# Editing a nanobody against a bacterial SET domain methyltransferase

The site on this bacterial SET domain-containing protein-lysine N-methyltransferase posed a mixed chemical problem. Aliphatic strand residues and aromatic helix residues lay beside glycines, a histidine and a loop rich in charges. A binder had to cover the greasy parts while offering partners to any polar groups it buried.

Target sequence: MLLVKTKIGLSKLHGIGLFADQFIPKGTKIWEFTPGIDLKFGESELVSMPETIRNFIKGYSYQNNKTKKYILCVDNARFFNHSDQANTEDAENGTSEGATISSVDINLGEELTWNYRLGDASWTERKFLQEL

Starting nanobody (VHH): QVQLVESGGGMVQPGGSLRLSCAASGFTFGNYDMSWVRRAPGKGPEWVSYIFAFENTTLYADSVKGRFTISRDNAKNTLYLQMNSLKPEDTALYYCAREGPRPREKEYWGQGTQVTVSS

Predicted starting complex, target first:
Amino acid sequence: MLLVKTKIGLSKLHGIGLFADQFIPKGTKIWEFTPGIDLKFGESELVSMPETIRNFIKGYSYQNNKTKKYILCVDNARFFNHSDQANTEDAENGTSEGATISSVDINLGEELTWNYRLGDASWTERKFLQEL
Amino acid sequence: QVQLVESGGGMVQPGGSLRLSCAASGFTFGNYDMSWVRRAPGKGPEWVSYIFAFENTTLYADSVKGRFTISRDNAKNTLYLQMNSLKPEDTALYYCAREGPRPREKEYWGQGTQVTVSS
Repeated sequence: MLLVKTKIGLSKLHGIGLFADQFIPKGTKIWEFTPGIDLKFGESELVSMPETIRNFIKGYSYQNNKTKKYILCVDNARFFNHSDQANTEDAENGTSEGATISSVDINLGEELTWNYRLGDASWTERKFLQEL
Repeated sequence: QVQLVESGGGMVQPGGSLRLSCAASGFTFGNYDMSWVRRAPGKGPEWVSYIFAFENTTLYADSVKGRFTISRDNAKNTLYLQMNSLKPEDTALYYCAREGPRPREKEYWGQGTQVTVSS
């Protein structure tokens, strides 16, 4: 779950974005997987679901690089947009399902971004990047 | 085949109103988030409004809040943008966009409808 104050809004990057609703000092834990609240799914579980539910989960989830599970953030963390120059990064020291920290000071009203290329295994399928 | 066809654009004086429509076909319209995106001359895309498929929630860019209203009619497979109190800076080509479950993977846009606000 998100551990800082945020709001959703229209992004200059793409569609909906997640925005800081407070000042966030560098190194702050912004998000962590919260057992019993955030959800994880295997590929076989998703295939067995109704298409509407499967599309929703896949659309708003990321795939963990180690476990290959689809992680659905239950809160607004599902609205993190991609940036190659993201202001957040994965915590390097071993939360099993993941955590996200600020890589810089983040001002009130700034968009929170995450590098999907580094953190989302499903992004690495890269068909749309290769076809661009 | 996904098709999105925008209509309702035109020329209007400052302070005027227009209602844009987007006819959708080739997909289950009610399952997808939808947006209006505009391109002003010499500028990149700007998402001006967004409507969720399931949460009955709408979002607006600060530049259009209080003047524009996004709505949808799932029975008619139609997206709308009511634009009031139009300003010259609203002059742009307006696109209807289907937001995917993975919006960065593939987007579908229509061909756009021109809105021109001038005296």

All structures and binding effects described here were computed, and however reasonable they seem, none was measured. Numbering runs sequentially along each chain, not by an antibody scheme, and residues are the binder's unless marked as the target's.

At the start, framework W47 lay against target H14 and G15, CDR2 covered target G9, L10 and I16, and CDR3 reached target H14, G59, Y116 and W123. A script made each trial's edits on the best design so far, against which the result was judged.

## Trial 1: D33→F and P101→N

D33→F in CDR1 and P101→N in CDR3 were disfavored by the calculation. D33 had no stable contact, while P101 had rested on target G59. Removing proline may have loosened the loop, but the variant could not be placed reliably.

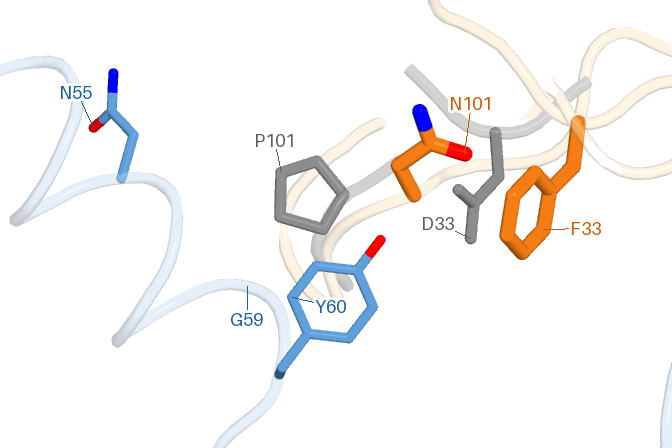
P101→N and D33→F near target N55, G59 and Y60, with old side chains gray, new ones orange and target residues blue. In every panel, a dashed line is a polar contact in that particular model; only those that persist from model to model count as bonds in the text.

## Trial 2: Y50→V, E99→H and E107→T

Y50→V in CDR2, with E99→H and E107→T in CDR3, was predicted to be harmful. Y50 had covered target L10 and I16, and E107 had hydrogen-bonded to target H14, which E99 grazed. Valine and threonine may have been too short, though the new pose was uncertain.

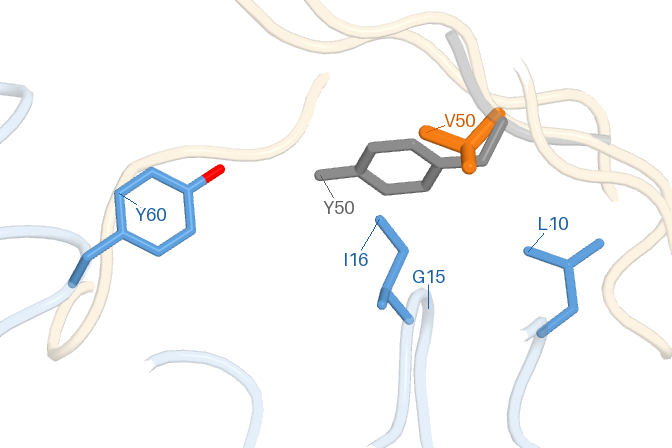
Y50→V, overlaid on the earlier pose, with target L10, G15, I16 and Y60.

## Trial 3: D33→I, P101→A and E105→D

D33→I, P101→A and the CDR3 edit E105→D were computed to be unfavorable. E105 had only brushed target F128, and the proline against target G59 was again removed. No dependable pose emerged to explain the result.

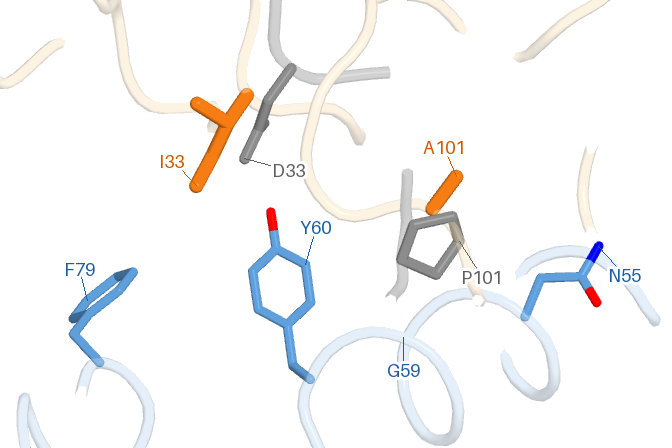
P101→A and D33→I with target N55, G59, Y60 and F79.

## Trial 4: N31→D and G100→F

The calculation strongly favored N31→D in CDR1 with G100→F in CDR3, and both were carried forward. Neither position had held a stable contact. Now D31 hydrogen-bonded to target T52 and N55, and F100 lay on target G59, where the lack of a side chain can let a ring approach the helix backbone.

The nanobody shifted, bringing F54 onto target F56 and P101 onto target F79, while E107 left target H14. Either edit could have driven the gain.

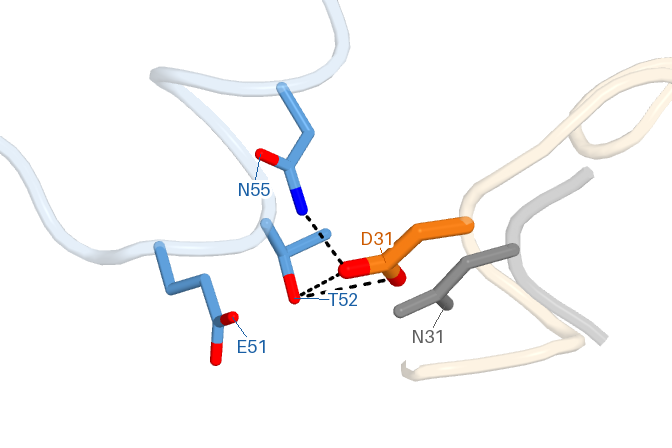
N31→D with target E51, T52 and N55.

## Trial 5: T58→S, P103→D and R104→P

T58→S in CDR2, with P103→D and R104→P in CDR3, was predicted to be beneficial, and all were kept. Position 58 stayed out of contact. P103 had touched target H14, Y116 and W123, whereas D103 only skimmed target T124. Position 104 traded hydrogen bonds to the backbone of target K58 and S61 for packing against target E125 and R126.

Framework V37 and W47 also gained target F128. The relocated proline may have reshaped CDR3 to suit that target loop.

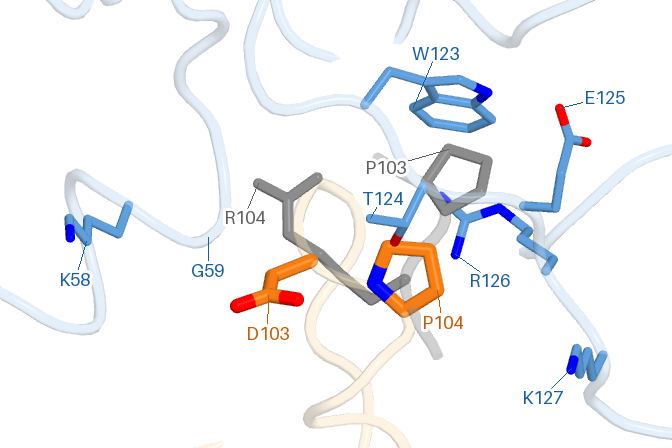
R104→P and P103→D with target K58, G59 and W123 through K127.

## Trial 6: D31→N, E99→G and E105→D

Together, D31→N, E99→G and E105→D were predicted to be deleterious. N31 preserved the hydrogen bond to target T52, and position 105 still grazed target T124. Glycine lost the bond that E99 now made to target H14, but contacts elsewhere came and went, leaving the cause unclear.

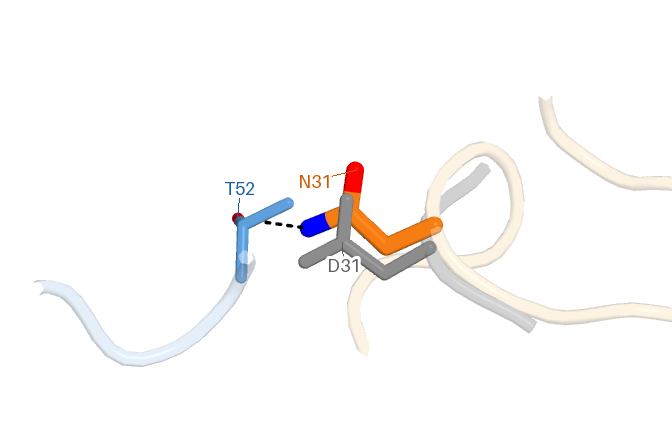
D31→N beside target T52.

## Trial 7: F100→Q and P104→E

F100→Q and P104→E were computed to be highly unfavorable. F100 had covered target N55, K58 and G59, and P104 had fitted against target E125 and R126. Their flexible, polar replacements made only glancing contacts. Target R126 also lost its hydrogen bond to the P101 backbone and its salt bridge to E107, suggesting a wider disturbance of CDR3.

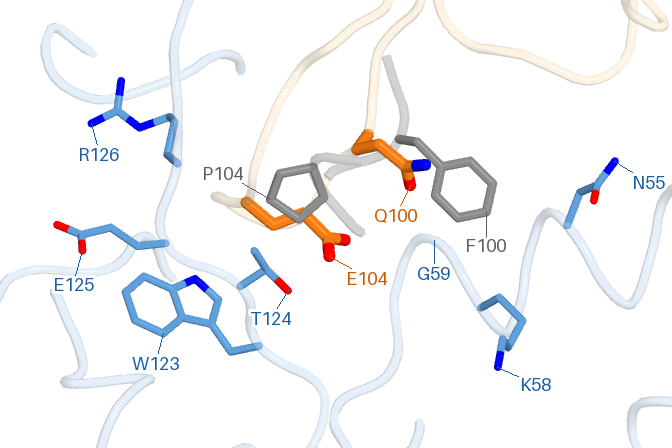
P104→E and F100→Q with target N55, K58, G59 and W123 through R126.

## Trial 8: D31→Q, L59→I and R102→P

D31→Q, L59→I in CDR2 and R102→P in CDR3 were strongly disfavored by the calculation. Q31 lost target T52, while I59 retained the strand contacts. R102 had lain along target G59, Y60, S61 and Y116, hydrogen-bonding to that tyrosine and to the backbone of target G59, R78 and F80.

P102 scarcely reached target G59, and the nanobody moved. Proline has neither a backbone NH nor side-chain donors, which probably contributed.

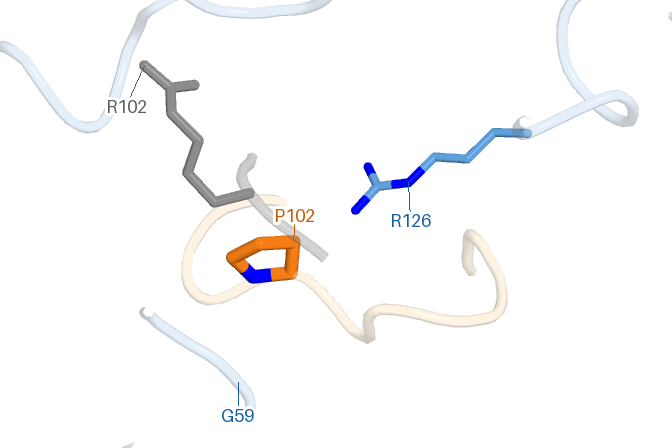
R102→P with target G59 and R126, the old binder overlaid on the new pose.

## Trial 9: A97→V, F100→V and E105→D

The CDR3 edits A97→V, F100→V and E105→D were predicted to be neutral and were not kept. Position 97 remained out of contact. V100 held target G59 but gave up target N55 and K58, while D105 gained a hydrogen bond to target T124. Either the ring was dispensable or new bonds offset its loss.

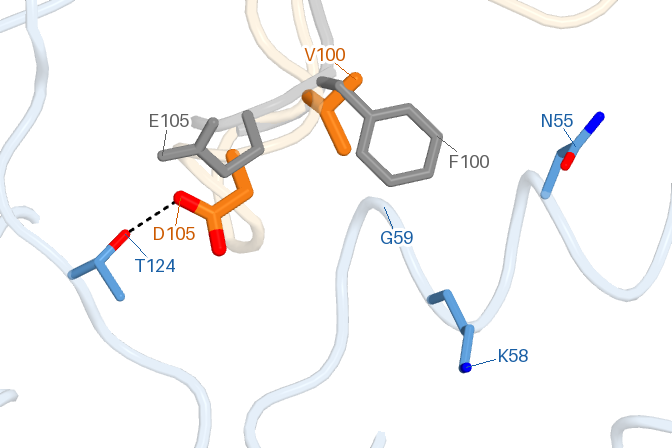
F100→V and E105→D with target N55, K58, G59 and T124.

## Trial 10: Y50→H, P101→Q and E107→T

The calculation disfavored Y50→H, P101→Q and E107→T. Y50 had spanned target L10, G15 and I16 and hydrogen-bonded to target Y60; histidine kept only target I16. T107 lost the links to target H14 and R126. Q101 exchanged a bond to target R126 for bonds to target I16, G59 and N81, apparently too little compensation.

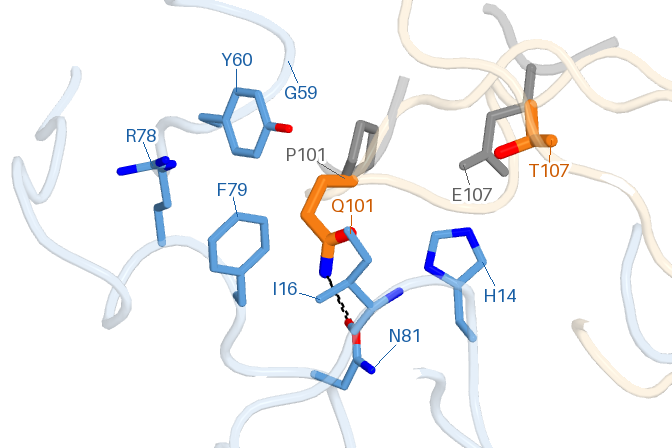
P101→Q and E107→T with target H14, I16, G59, Y60, F79 and N81.

## Trial 11: F52→V, P104→W and E107→N

F52→V in CDR2, alongside P104→W and E107→N, was predicted to be harmful. Valine largely lost the ring's contact with target I16 and F79. W104 reached target H14, W123 and R126. N107 still hydrogen-bonded to target H14 but, being uncharged, could not form the salt bridge to target R126. Lost packing and lost charge were both plausible causes.

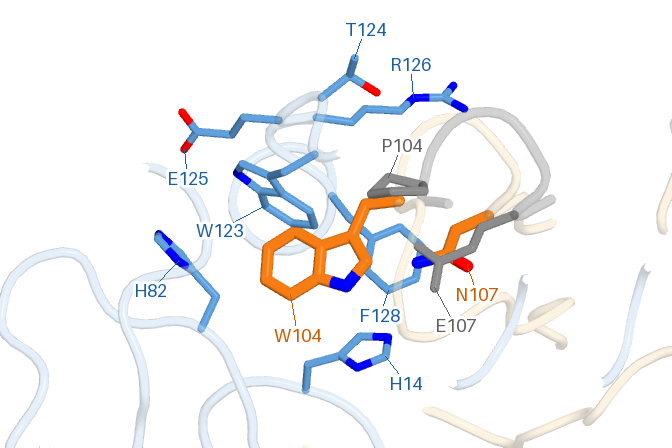
P104→W and E107→N with target H14, W123, R126 and F128.

## Trial 12: E99→G, D103→P and E105→D

E99→G, D103→P and E105→D were predicted to be harmless, but were not adopted. G99 lost the bond to target H14. Positions 103 and 105, which had only grazed target T124, settled against target Y116 and G59 respectively. Since trial 6 shared E99→G and E105→D, either D31→N had been costly there or D103→P compensated here.

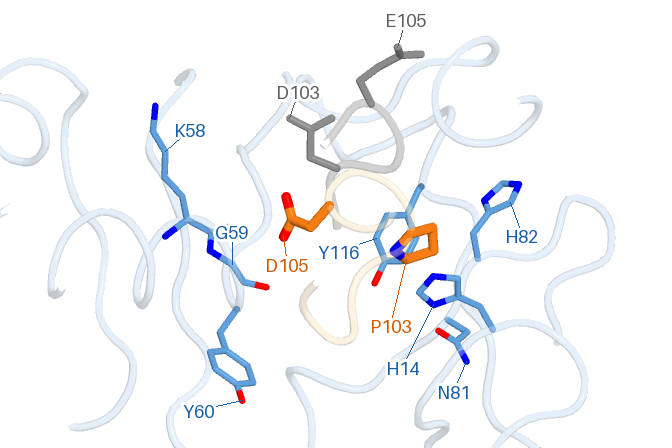
D103→P and E105→D with target H14, G59 and Y116, the old binder overlaid on the new pose.

## Trial 13: A97→W, R102→T and P104→S

The combination of A97→W, R102→T and P104→S was computed to be unfavorable. W97 gained contact with target F128. However, the short T102 lost arginine's hydrogen-bond network and merely brushed target K58, while S104 left target E125 and R126. These losses seemingly outweighed the added aromatic packing.

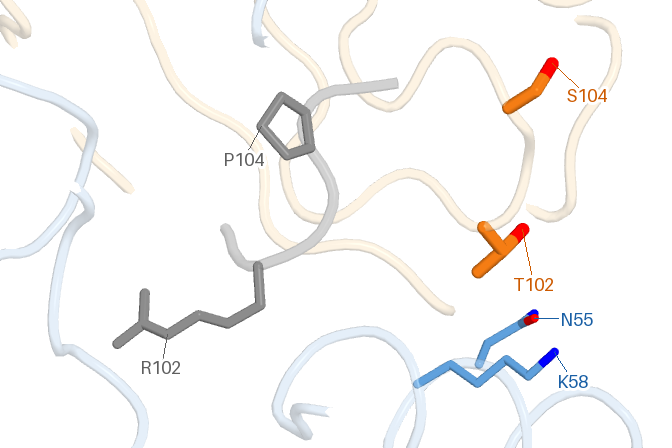
R102→T and P104→S with target N55 and K58, the old binder overlaid on the new pose.

## Trial 14: F100→L and R102→N

F100→L with R102→N was predicted to be deleterious. Leucine retained only target G59. Asparagine hydrogen-bonded to target G59, Y60, S61 and Y116, yet missed the backbone of target R78 and F80. Because a smaller residue at 100 had been tolerated in trial 9, the shorter reach at 102 was the likelier cause.

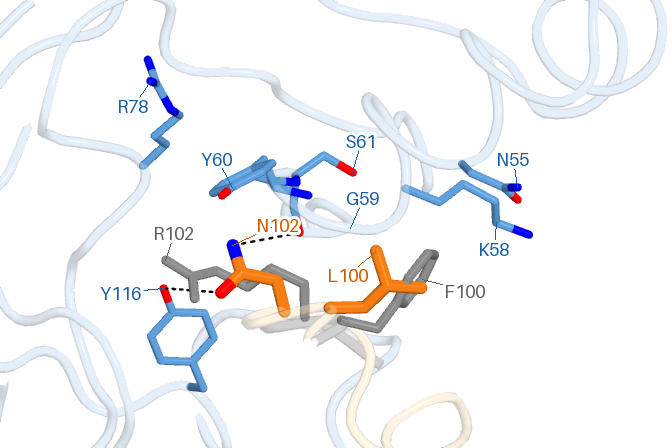
R102→N and F100→L with target N55, G59, Y60, S61, R78 and Y116.

## Trial 15: Y32→R and F52→M

Y32→R in CDR1 and F52→M were neither favored nor disfavored by the calculation, so the best design so far stood. Arginine still hydrogen-bonded to target N55, through that residue's backbone. Methionine preserved the packing against target I16 and F79, suggesting that a long hydrophobic chain could stand in for the ring.

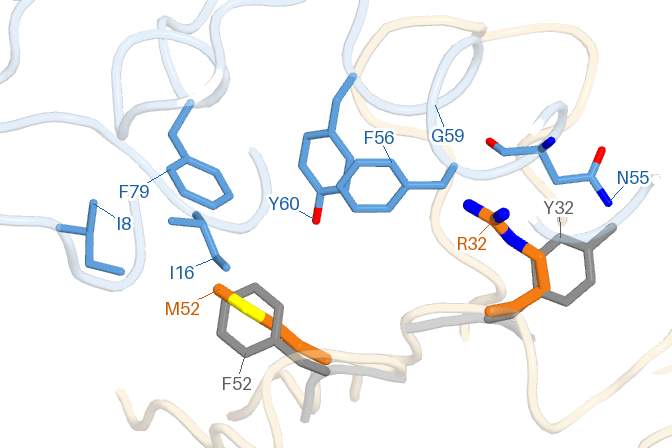
F52→M and Y32→R with target I16, N55, F56 and F79.

## Trial 16: L59→I, R102→K and E107→S

L59→I, R102→K and E107→S were jointly predicted to be harmful. I59 again held the strand. Lysine kept the charge and much of arginine's contact, but not the bonds to target R78 and F80, perhaps because it lacks the broad guanidinium group. S107 also lost the bonds to target H14 and R126, so neither loss was isolated.

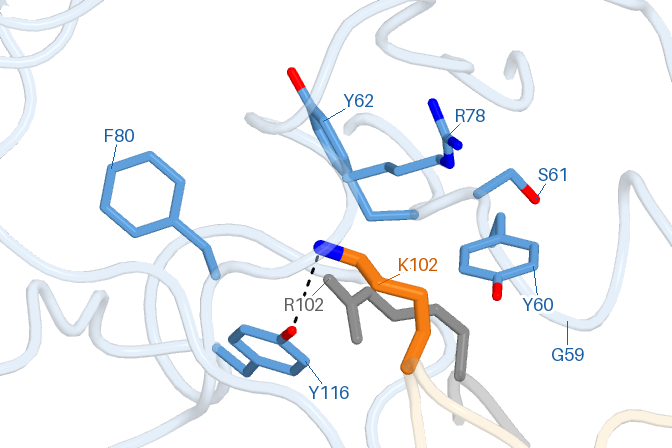
R102→K with target G59 through Y62, R78, F80 and Y116.

## Trial 17: Y32→V, Y50→N and F100→V

Y32→V, Y50→N and F100→V were predicted to be severely deleterious. V32 lost the hydrogen bond to target N55, N50 kept only target I16, and V100 hardly met target G59. F54 also left target T52 and F56. Given trial 9, the cost probably came from positions 32 and 50, or from removing several rings at once.

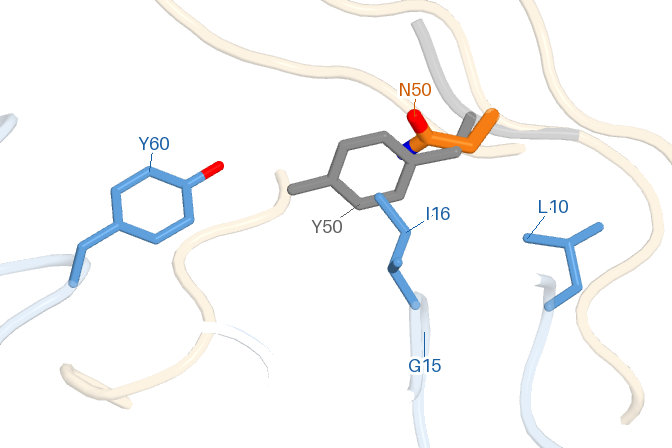
Y50→N with target L10, G15, I16 and Y60.

## Trial 18: D33→P, E99→L and F100→Y

The calculation disfavored D33→P, E99→L and F100→Y. Proline removed the hydrogen bond from D33 to target Y60, and L99 swapped a bond to target H14 for packing against target G15 and I16. Y100 only skimmed the helix that F100 had covered. The whole nanobody shifted, possibly because those polar anchors had held it in register.

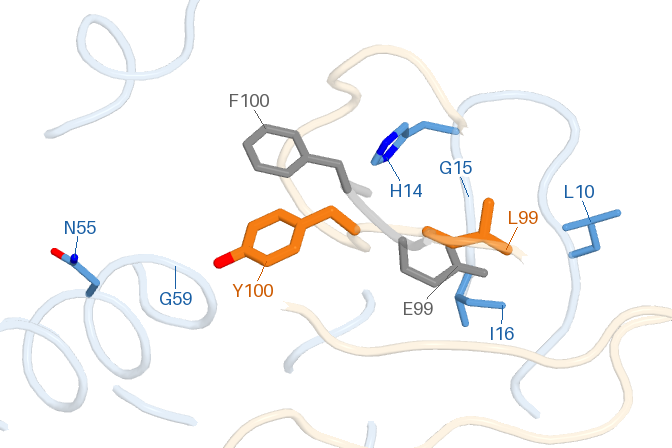
F100→Y and E99→L with target H14, G15, I16, N55 and G59, the old binder overlaid on the new pose.

## The best design and what the target wants

The best design came from trial 5 and carried N31→D, T58→S, G100→F, P103→D and R104→P. The calculation strongly favored it over the start, although its interface was predicted with only moderate confidence.

Final sequence: QVQLVESGGGMVQPGGSLRLSCAASGFTFGDYDMSWVRRAPGKGPEWVSYIFAFENTSLYADSVKGRFTISRDNAKNTLYLQMNSLKPEDTALYYCAREFPRDPEKEYWGQGTQVTVSS

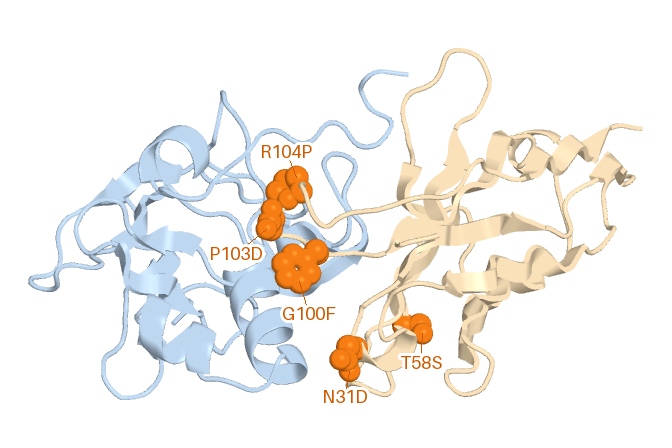
The final complex, with the target pale blue, the binder pale orange and side chains that differ from the start as orange spheres.

Because edits always came in groups, preferences at single positions remained inferences. In CDR3, the predictions favored arginine at 102 to reach the backbone of target R78 and F80, and glutamate at 107 to bridge target H14 and R126. They also favored prolines at 101 and 104 and a hydrophobic residue at 100 over target G59, with phenylalanine packing most broadly.

Elsewhere, they favored aspartate at 31 beside target T52, hydrogen-bonding side chains at 32 and 33, tyrosine at 50 across target L10, G15 and I16, and phenylalanine or methionine at 52. L59 covered the target strand, and framework V37, W47 and W109 gathered around target F128.

The predictions argued against shortening 50 or 107, replacing R102, or putting a polar residue at 100. New contacts elsewhere did not make up for those changes.